# Editing a nanobody against a bacterial DUF4440 protein

The target is a bacterial DUF4440 domain-containing protein.

Target sequence: MISAVEVLTAWDKTLETQDFDHLRKYLSDDFQFENSQGEINNLEHTKTWCTAGALRIGNFKTIRENENYIVATHDVSESDRPASNVLVYAEQAGGRFTYWRIQRAFAV

Starting nanobody: EVQLVESGGGLVQPGGSLTLSCAASGFTVSLYDMAWYRQAPGKKRELVAGIDFMGFTDYMDSVKGRFTISRDNAKNSVYLQMNSLRAEDTAVYYCAARPPGASSSKGRYYYWGQGTLVTVSS

Predicted complex (target, then binder):
């Protein structure tokens, strides 16, 4: 089981360093990222956007996690913009995430 | 070559509706941050609506609840649905794009269309 905090820490490290190796080991080859509009990105598209800019995530809060999935929230921040809060549902199998879905949430 | 081509502008009465379209080529719209800007005569260009690579949307206050930004990946296009139009919405509307995850200043879009005129008048 990969915890929400562990994989979200890897996401943030990738965003900080723009080195996808931090995150790559947590993702399956057929990984799918579904954004809040239902648009699906593959592993290569995910690599492109998470290594492209100065986004950071933080304030991780686990709602539920087990061997099959995580549900968590985190902030997304940029240097000169208000933070957004994101709800994550992600599925894991064989020690890797296969599916990742986000929606905008309201932060506290 | 990156291109953005707006269409759908025209003359409409107050309270009416228009849909603006932005056909993109040279990149995939779902992988980019996309936005609509407008510029009225004698005024600075202002951000109207944006949709980012996460699918999150943001709107200027005066258009919230009236305008909706969307995209259609099959047509590689971005739309602005404008309802309950007012005289103050009269402007040239521009489609804009920037690479995903770039510094998120909405005023620093890299690619721009030619604009489409919207006139709201009796």
């Amino acid at each position: 089981m990969i915890s929400a905090v562990e994989v979200l820490t890897a996401w943030d490290k990738t965003l900080e360093t723009q080195d996808f190796d931090h995150l790559r080991k947590y993702l399956s080859d057929d990984f799918q990222f579904e954004n809040s509009q239902g648009e699906i990105n593959n592993l290569e598209h995910t690599k492109t956007w998470c290594t492209a800019g100065a986004l950071r995530i933080g304030n991780f809060k686990t709602i539920r996690e087990n061997e099959n999935y995580i549900v968590a929230t985190h902030d997304v921040s940029e240097s000169d913009r208000p933070a957004s809060n994101v709800l994550v549902y992600a599925e894991q199998a064989g020690g890797r995430f296969t599916y990742w879905r986000i929606q905008r949430a309201f932060a506290v | 070559e990156v291109q953005l081509v707006e269409s759908g502008g025209g003359l409409v009465q107050p309270g009416g509706s228009l849909t603006l379209s932005c056909a993109a080529s040279g990149f995939t719209v779902s992988l980019y941050d996309m936005a609509w800007y407008r510029q009225a005569p004698g005024k600075k260009r202002e951000l109207v609506a944006g949709i980012d690579f996460m699918g999150f949307t943001d709107y200027m206050d005066s258009v919230k609840g009236r305008f909706t930004i969307s995209r259609d990946n099959a047509k590689n296009s971005v739309y602005l649905q404008m309802n309950s139009l007012r005289a103050e919405d009269t402007a040239v509307y521009y489609c804009a794009a920037r690479p995903p995850g770039a510094s998120s200043s909405k005023g620093r879009y890299y690619y721009w269309g030619q604009g489409t005129l919207v006139t709201v008048s009796s």

Every structure and every shift in binding described here is a computed prediction, unconfirmed by experiment.

## CDR2 and its neighboring loops

What happens when the nanobody takes F53H, G55R and K106M together?

Prediction: The candidate scores far below the starting design and has no reliable pose. In the binder's CDR2, F53 originally lies against target W49 and L55, while the G55 backbone hydrogen-bonds to target S36 and Q37. Binder K106, in CDR3, has no steady partner. A more polar ring or a bulky arginine could disturb the fit, but their effects cannot be separated.

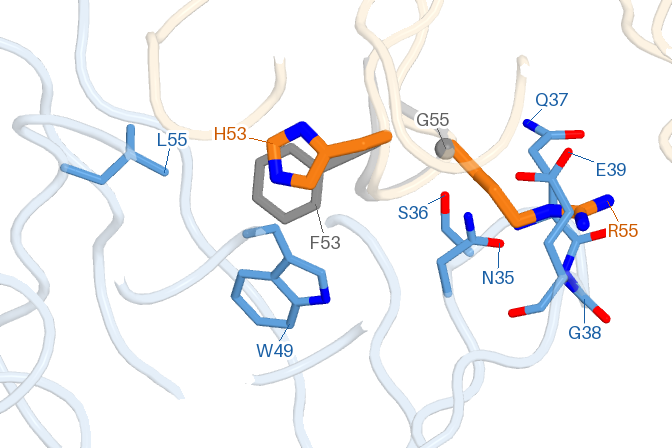
F53H and G55R overlaid on the earlier pose near target S36, Q37 and W49, with old side chains gray, new ones orange and target residues blue. Here and below, any dashes link polar atoms that lie close in one sampled model; the discussion ignores those that don't recur across predictions.

How do S30K, F56Q and S104Q fare?

Prediction: A large loss, with no dependable pose. Binder F56 rests on target S36, V86, I102, Q103 and R104, whereas S30 only grazes target E39 and S104 has no lasting contact. Losing the ring is a plausible cause, though it is not isolated.

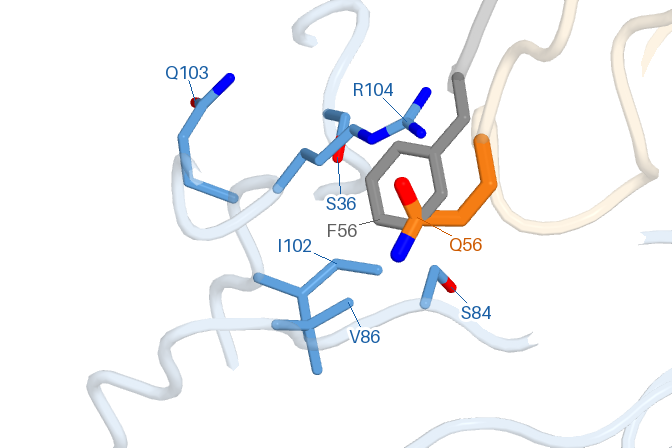
F56Q beside target V86, I102 and R104.

What about M54L, F56H and G101E?

Prediction: This candidate is inferior by the score, and its placement is uncertain. All three binder sites touch the target: M54 meets target V76 and I102, F56 covers the adjoining patch, and G101 shares a backbone hydrogen bond with target A54. Any of the edits could contribute.

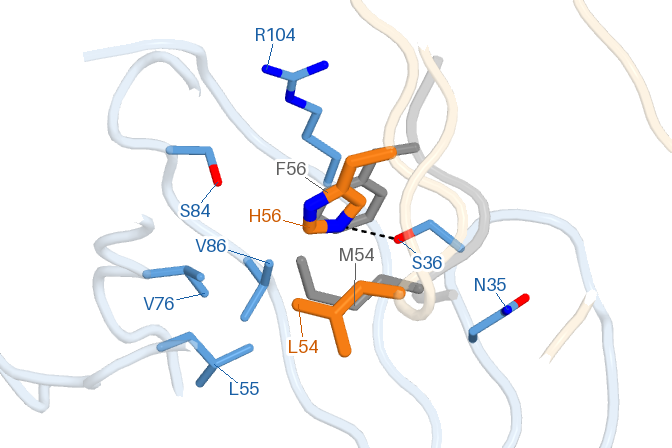
M54L and F56H near target S36, V76 and V86.

What does M54N do alone?

Prediction: Modelled affinity decreases sharply, and no clear pose emerges. Asparagine is shorter and more polar than methionine, so it probably suits the greasy surface of target V76 and I102 poorly.

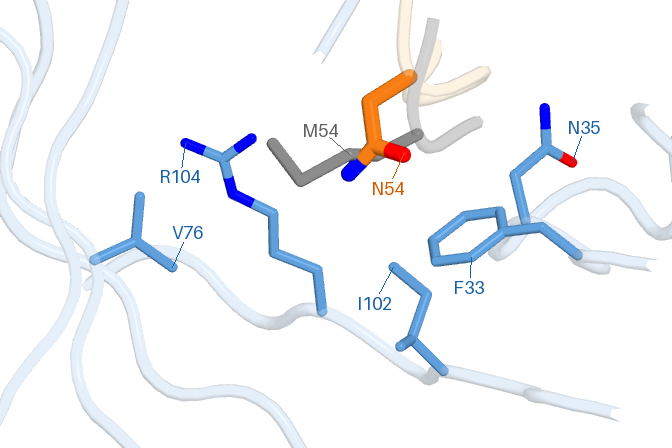
M54N with target F33, V76 and I102.

And M54F at the same site?

Prediction: Computed affinity increases, making this the current lead. Binder F54 keeps the backbone hydrogen bonds to target S36 and the contacts with V76 and I102, and also reaches target W49 and L55. The ring seems to fill this hydrophobic pocket more fully.

Nearby, binder S30 gains a hydrogen bond to target N41, L31 meets target T48, and F53 trades target L55 for F33. Binder I51 leaves target Q37, and T57 loses its backbone bond to target R104.

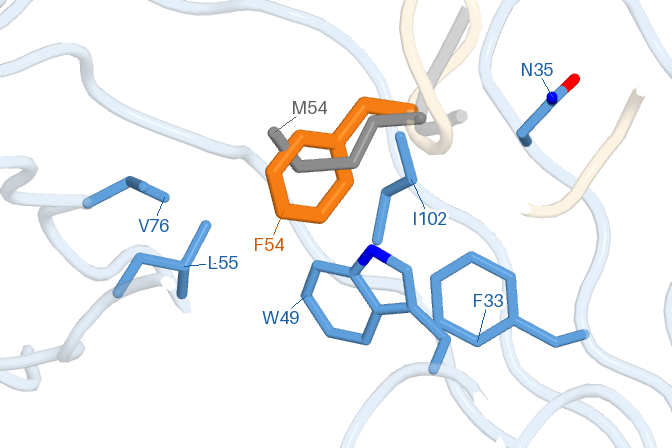
M54F among target W49, L55, V76 and I102.

How does the current lead respond to G55L?

Prediction: It suffers a large loss and no longer docks convincingly. The binder's glycine holds its backbone against target S36 and Q37, where leucine may lack room or distort the turn.

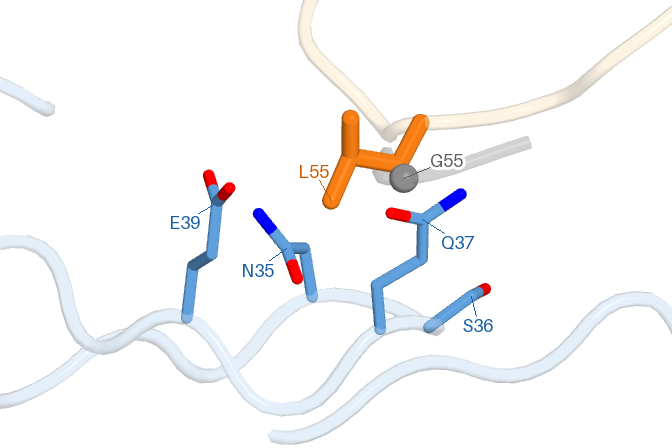
G55L beside target S36 and Q37.

## CDR3 and the CDR2 turn

What follows from S105T in CDR3?

Prediction: The candidate scores far below the current lead. Neither serine nor threonine holds a steady contact here. Binder S30 loses its hydrogen bond to target N41, but the contacts do not readily explain so large a drop.

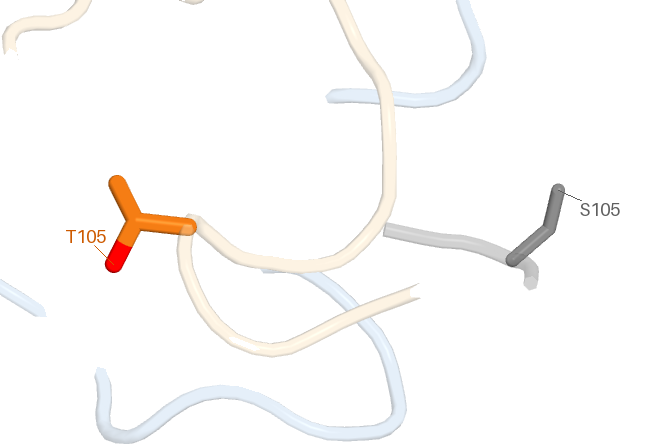
S105T, with the old binder overlaid on the new pose and no target residue close enough to draw.

Back in CDR2, what does F56N do?

Prediction: Expected affinity decreases steeply, leaving the pose unresolved. A small amide probably cannot replace the ring against target V86 and I102, and burying its polar atoms may carry an extra cost.

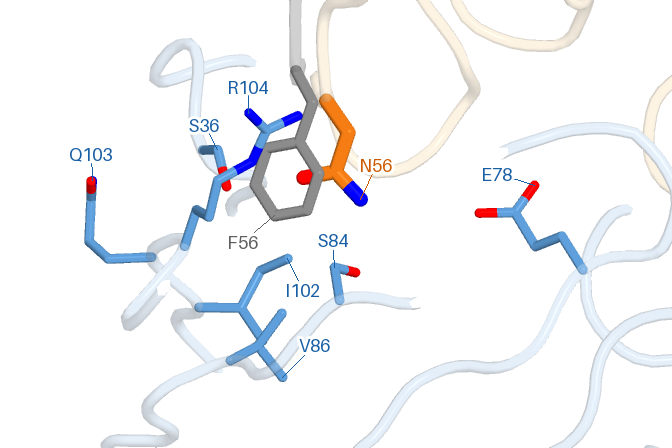
F56N near target V86, I102 and R104.

How does G55S compare with the current lead?

Prediction: It is far inferior by the score, with no trustworthy pose. Since small, polar serine fares poorly just as leucine does, the turn beside target S36 and Q37 likely needs glycine's compactness or backbone freedom.

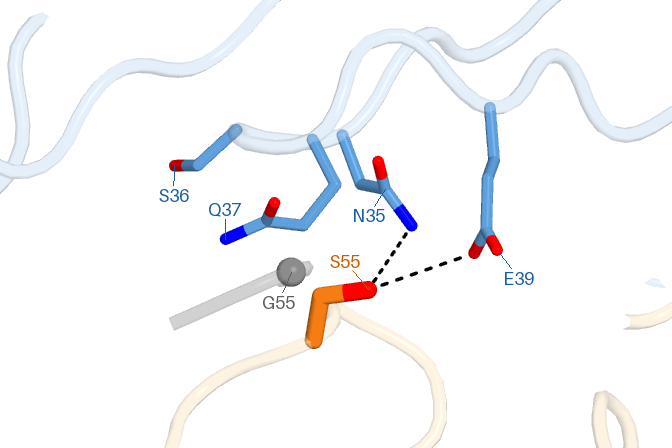
G55S beside target S36 and Q37.

## The target's helix and strands

What does L31I do in CDR1?

Prediction: A gain, and L31I joins M54F in the current lead. Isoleucine retains leucine's contacts with target H45 and T48 and adds W49. Branching closer to the backbone appears to suit this face of the helix.

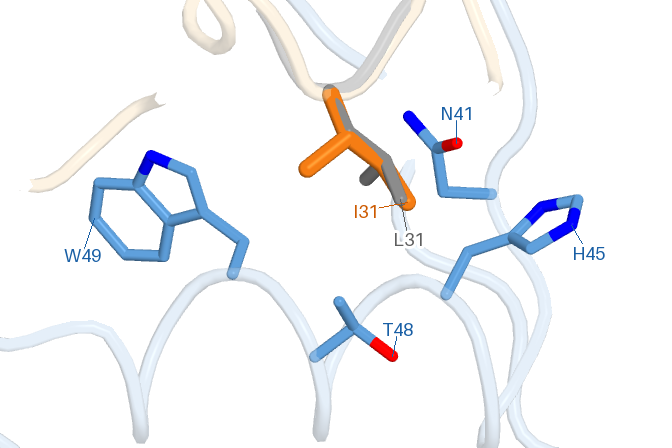
L31I against target H45, T48 and W49.

What if F56G removes that CDR2 side chain entirely?

Prediction: The candidate scores below the current lead. Binder G56 merely brushes target R81 and F106, and G55 loses its bond to target S36. Meanwhile, binder D52 and D58 form salt bridges to target R104 and R81 respectively, and F54 meets target R104. These new contacts may partly offset the missing ring.

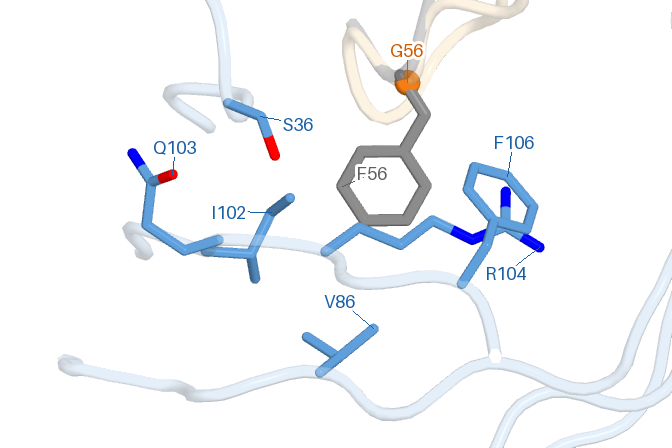
F56G with target V86, I102, R104 and F106.

What happens when F54M restores methionine?

Prediction: A large loss. The backbone bonds to target S36 survive, but the side chain gives up target F33, W49 and L55, all touched by F54 in the current lead. Binder I31 also loses target W49, and S30 its bond to target N41. Other contacts return, including binder F53 with target L55, but apparently cannot make up for the ring.

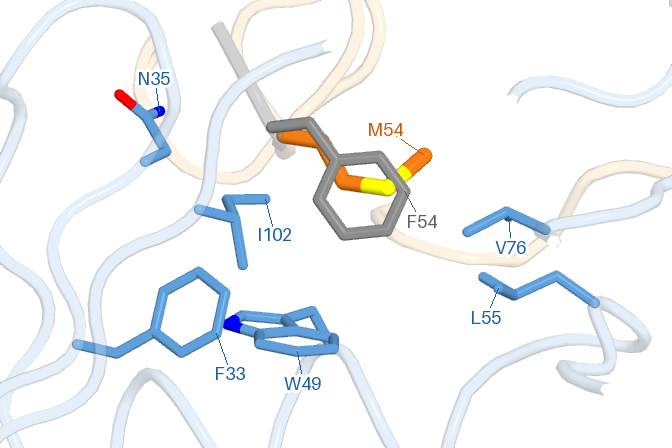
F54M among target F33, W49, L55 and V76.

How do I31V, F53S and F54Q fare together?

Prediction: Modelled affinity decreases greatly, and no pose is convincing. All three original binder residues touch target W49. Making them smaller or more polar probably dismantles that hydrophobic cluster, though no single edit can be blamed.

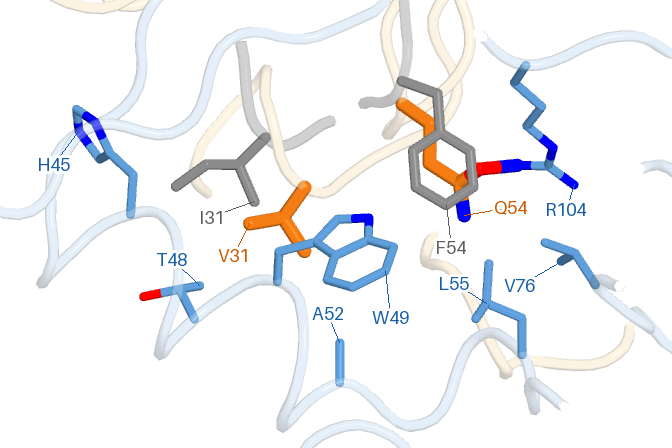
F54Q and I31V near target H45, W49 and V76.

## CDR3 and the flanks of CDR2

What does S104G change?

Prediction: The score is essentially level, so the current lead stays. Serine has no steady partner, and glycine only skims target S79. Binder K106 gains a backbone hydrogen bond to target D80 without evident benefit.

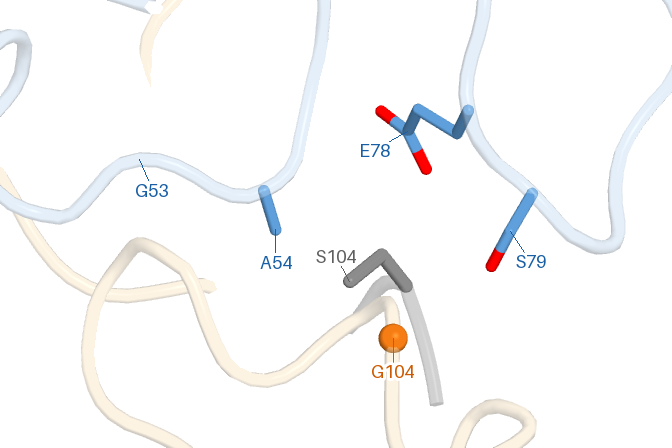
S104G near target E78 and S79.

What about F53W, T57L and S105T together?

Prediction: The candidate is superior by the score, and all three edits enter the current lead. Binder W53 keeps the contacts with target F33, N41 and W49 and the backbone bond to N35, while its larger ring reaches target H45 and T46. Binder L57 settles against target Q37, which threonine hardly reaches, though F54 loses target F33. Binder T105, costly alone earlier, still has no steady contact. The added packing plausibly drives the gain, but no edit can be credited individually.

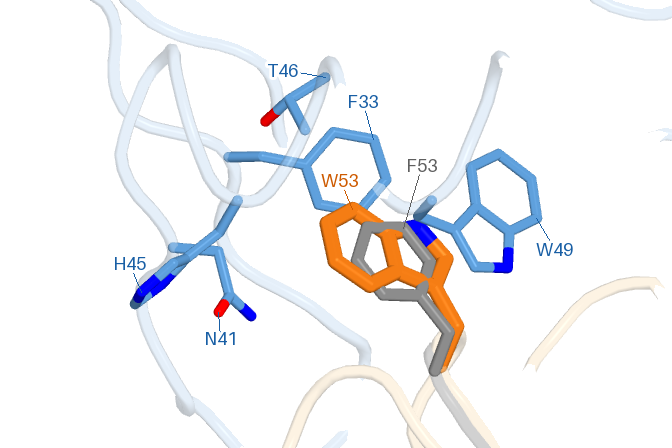
F53W among target F33, H45, T46 and W49.

How does the reversal I31L fare here?

Prediction: Computed affinity decreases. Leucine keeps target H45 and T48 but loses W49. This mirrors the earlier swap and suggests that the W49 contact is isoleucine's advantage.

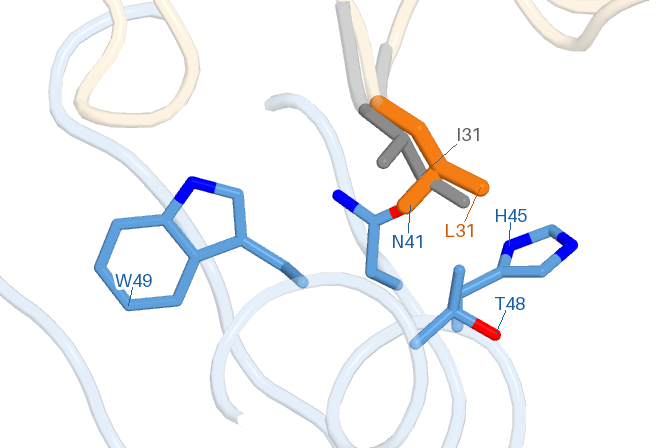
I31L against target H45, T48 and W49.

What does D52W do in CDR2?

Prediction: A large loss, with no reliable placement. Binder D52 only lightly touches target N35 and R81. Tryptophan may crowd the loop, or the negative charge may matter near target R81 and R104.

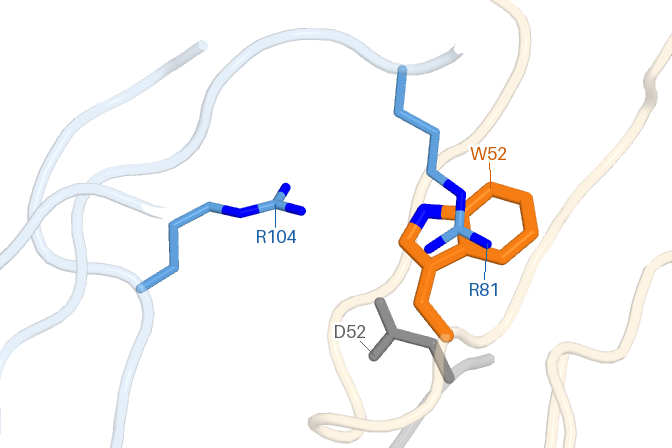
D52W near target R81 and R104.

And S104N in CDR3?

Prediction: The candidate roughly ties with the current lead and is not kept. Neither residue engages the target steadily. Binder R98 gains a salt bridge to target D80 while binder D33 approaches the like-charged target E78, effects that may cancel.

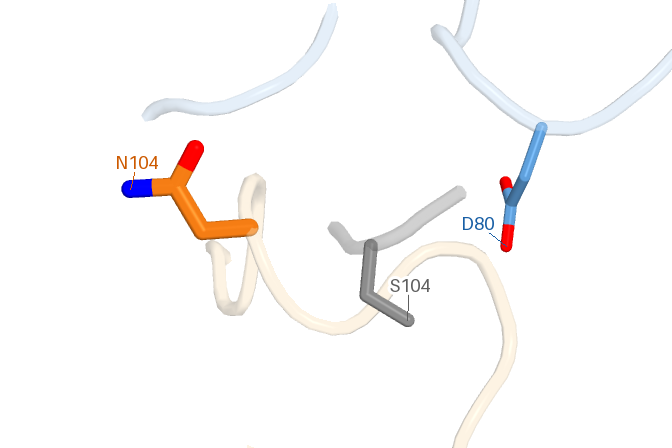
S104N near target D80.

## What this target wants

The best design carries L31I, F53W, M54F, T57L and S105T. It scores far above the start and has a confidently predicted interface.

Final sequence: EVQLVESGGGLVQPGGSLTLSCAASGFTVSIYDMAWYRQAPGKKRELVAGIDWFGFLDYMDSVKGRFTISRDNAKNSVYLQMNSLRAEDTAVYYCAARPPGASSTKGRYYYWGQGTLVTVSS

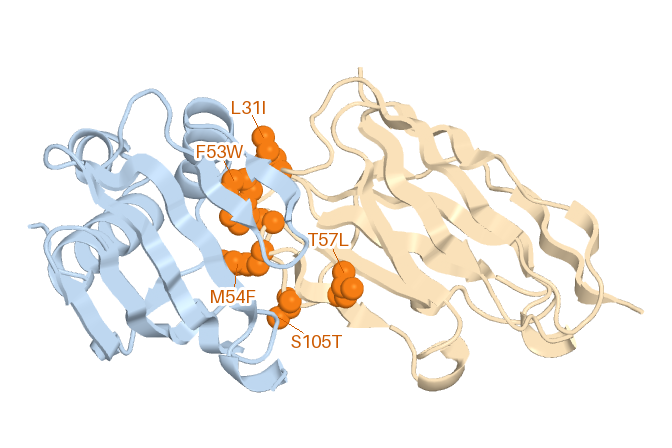
The final complex, with the target pale blue, the binder pale orange and side chains that differ from the start as orange spheres.

The predictions favor an aromatic CDR2 built around a glycine. Binder F54 fills the pocket at target W49, V76 and I102, and binder F56 covers target V86, I102 and R104. Between them, G55 makes backbone hydrogen bonds to target S36 and Q37. In CDR1, isoleucine is preferred over leucine at 31, apparently because it reaches target W49. Tryptophan at 53 and leucine at 57 extend the packing, though they are supported only as part of a combination.

The predictions disfavor polar or smaller replacements at binder positions 54 and 56, added side chains at 55, and tryptophan at 52. Position 104 tolerates glycine or asparagine without gain. S105T calls for caution, since it scores poorly alone despite lacking a steady target contact.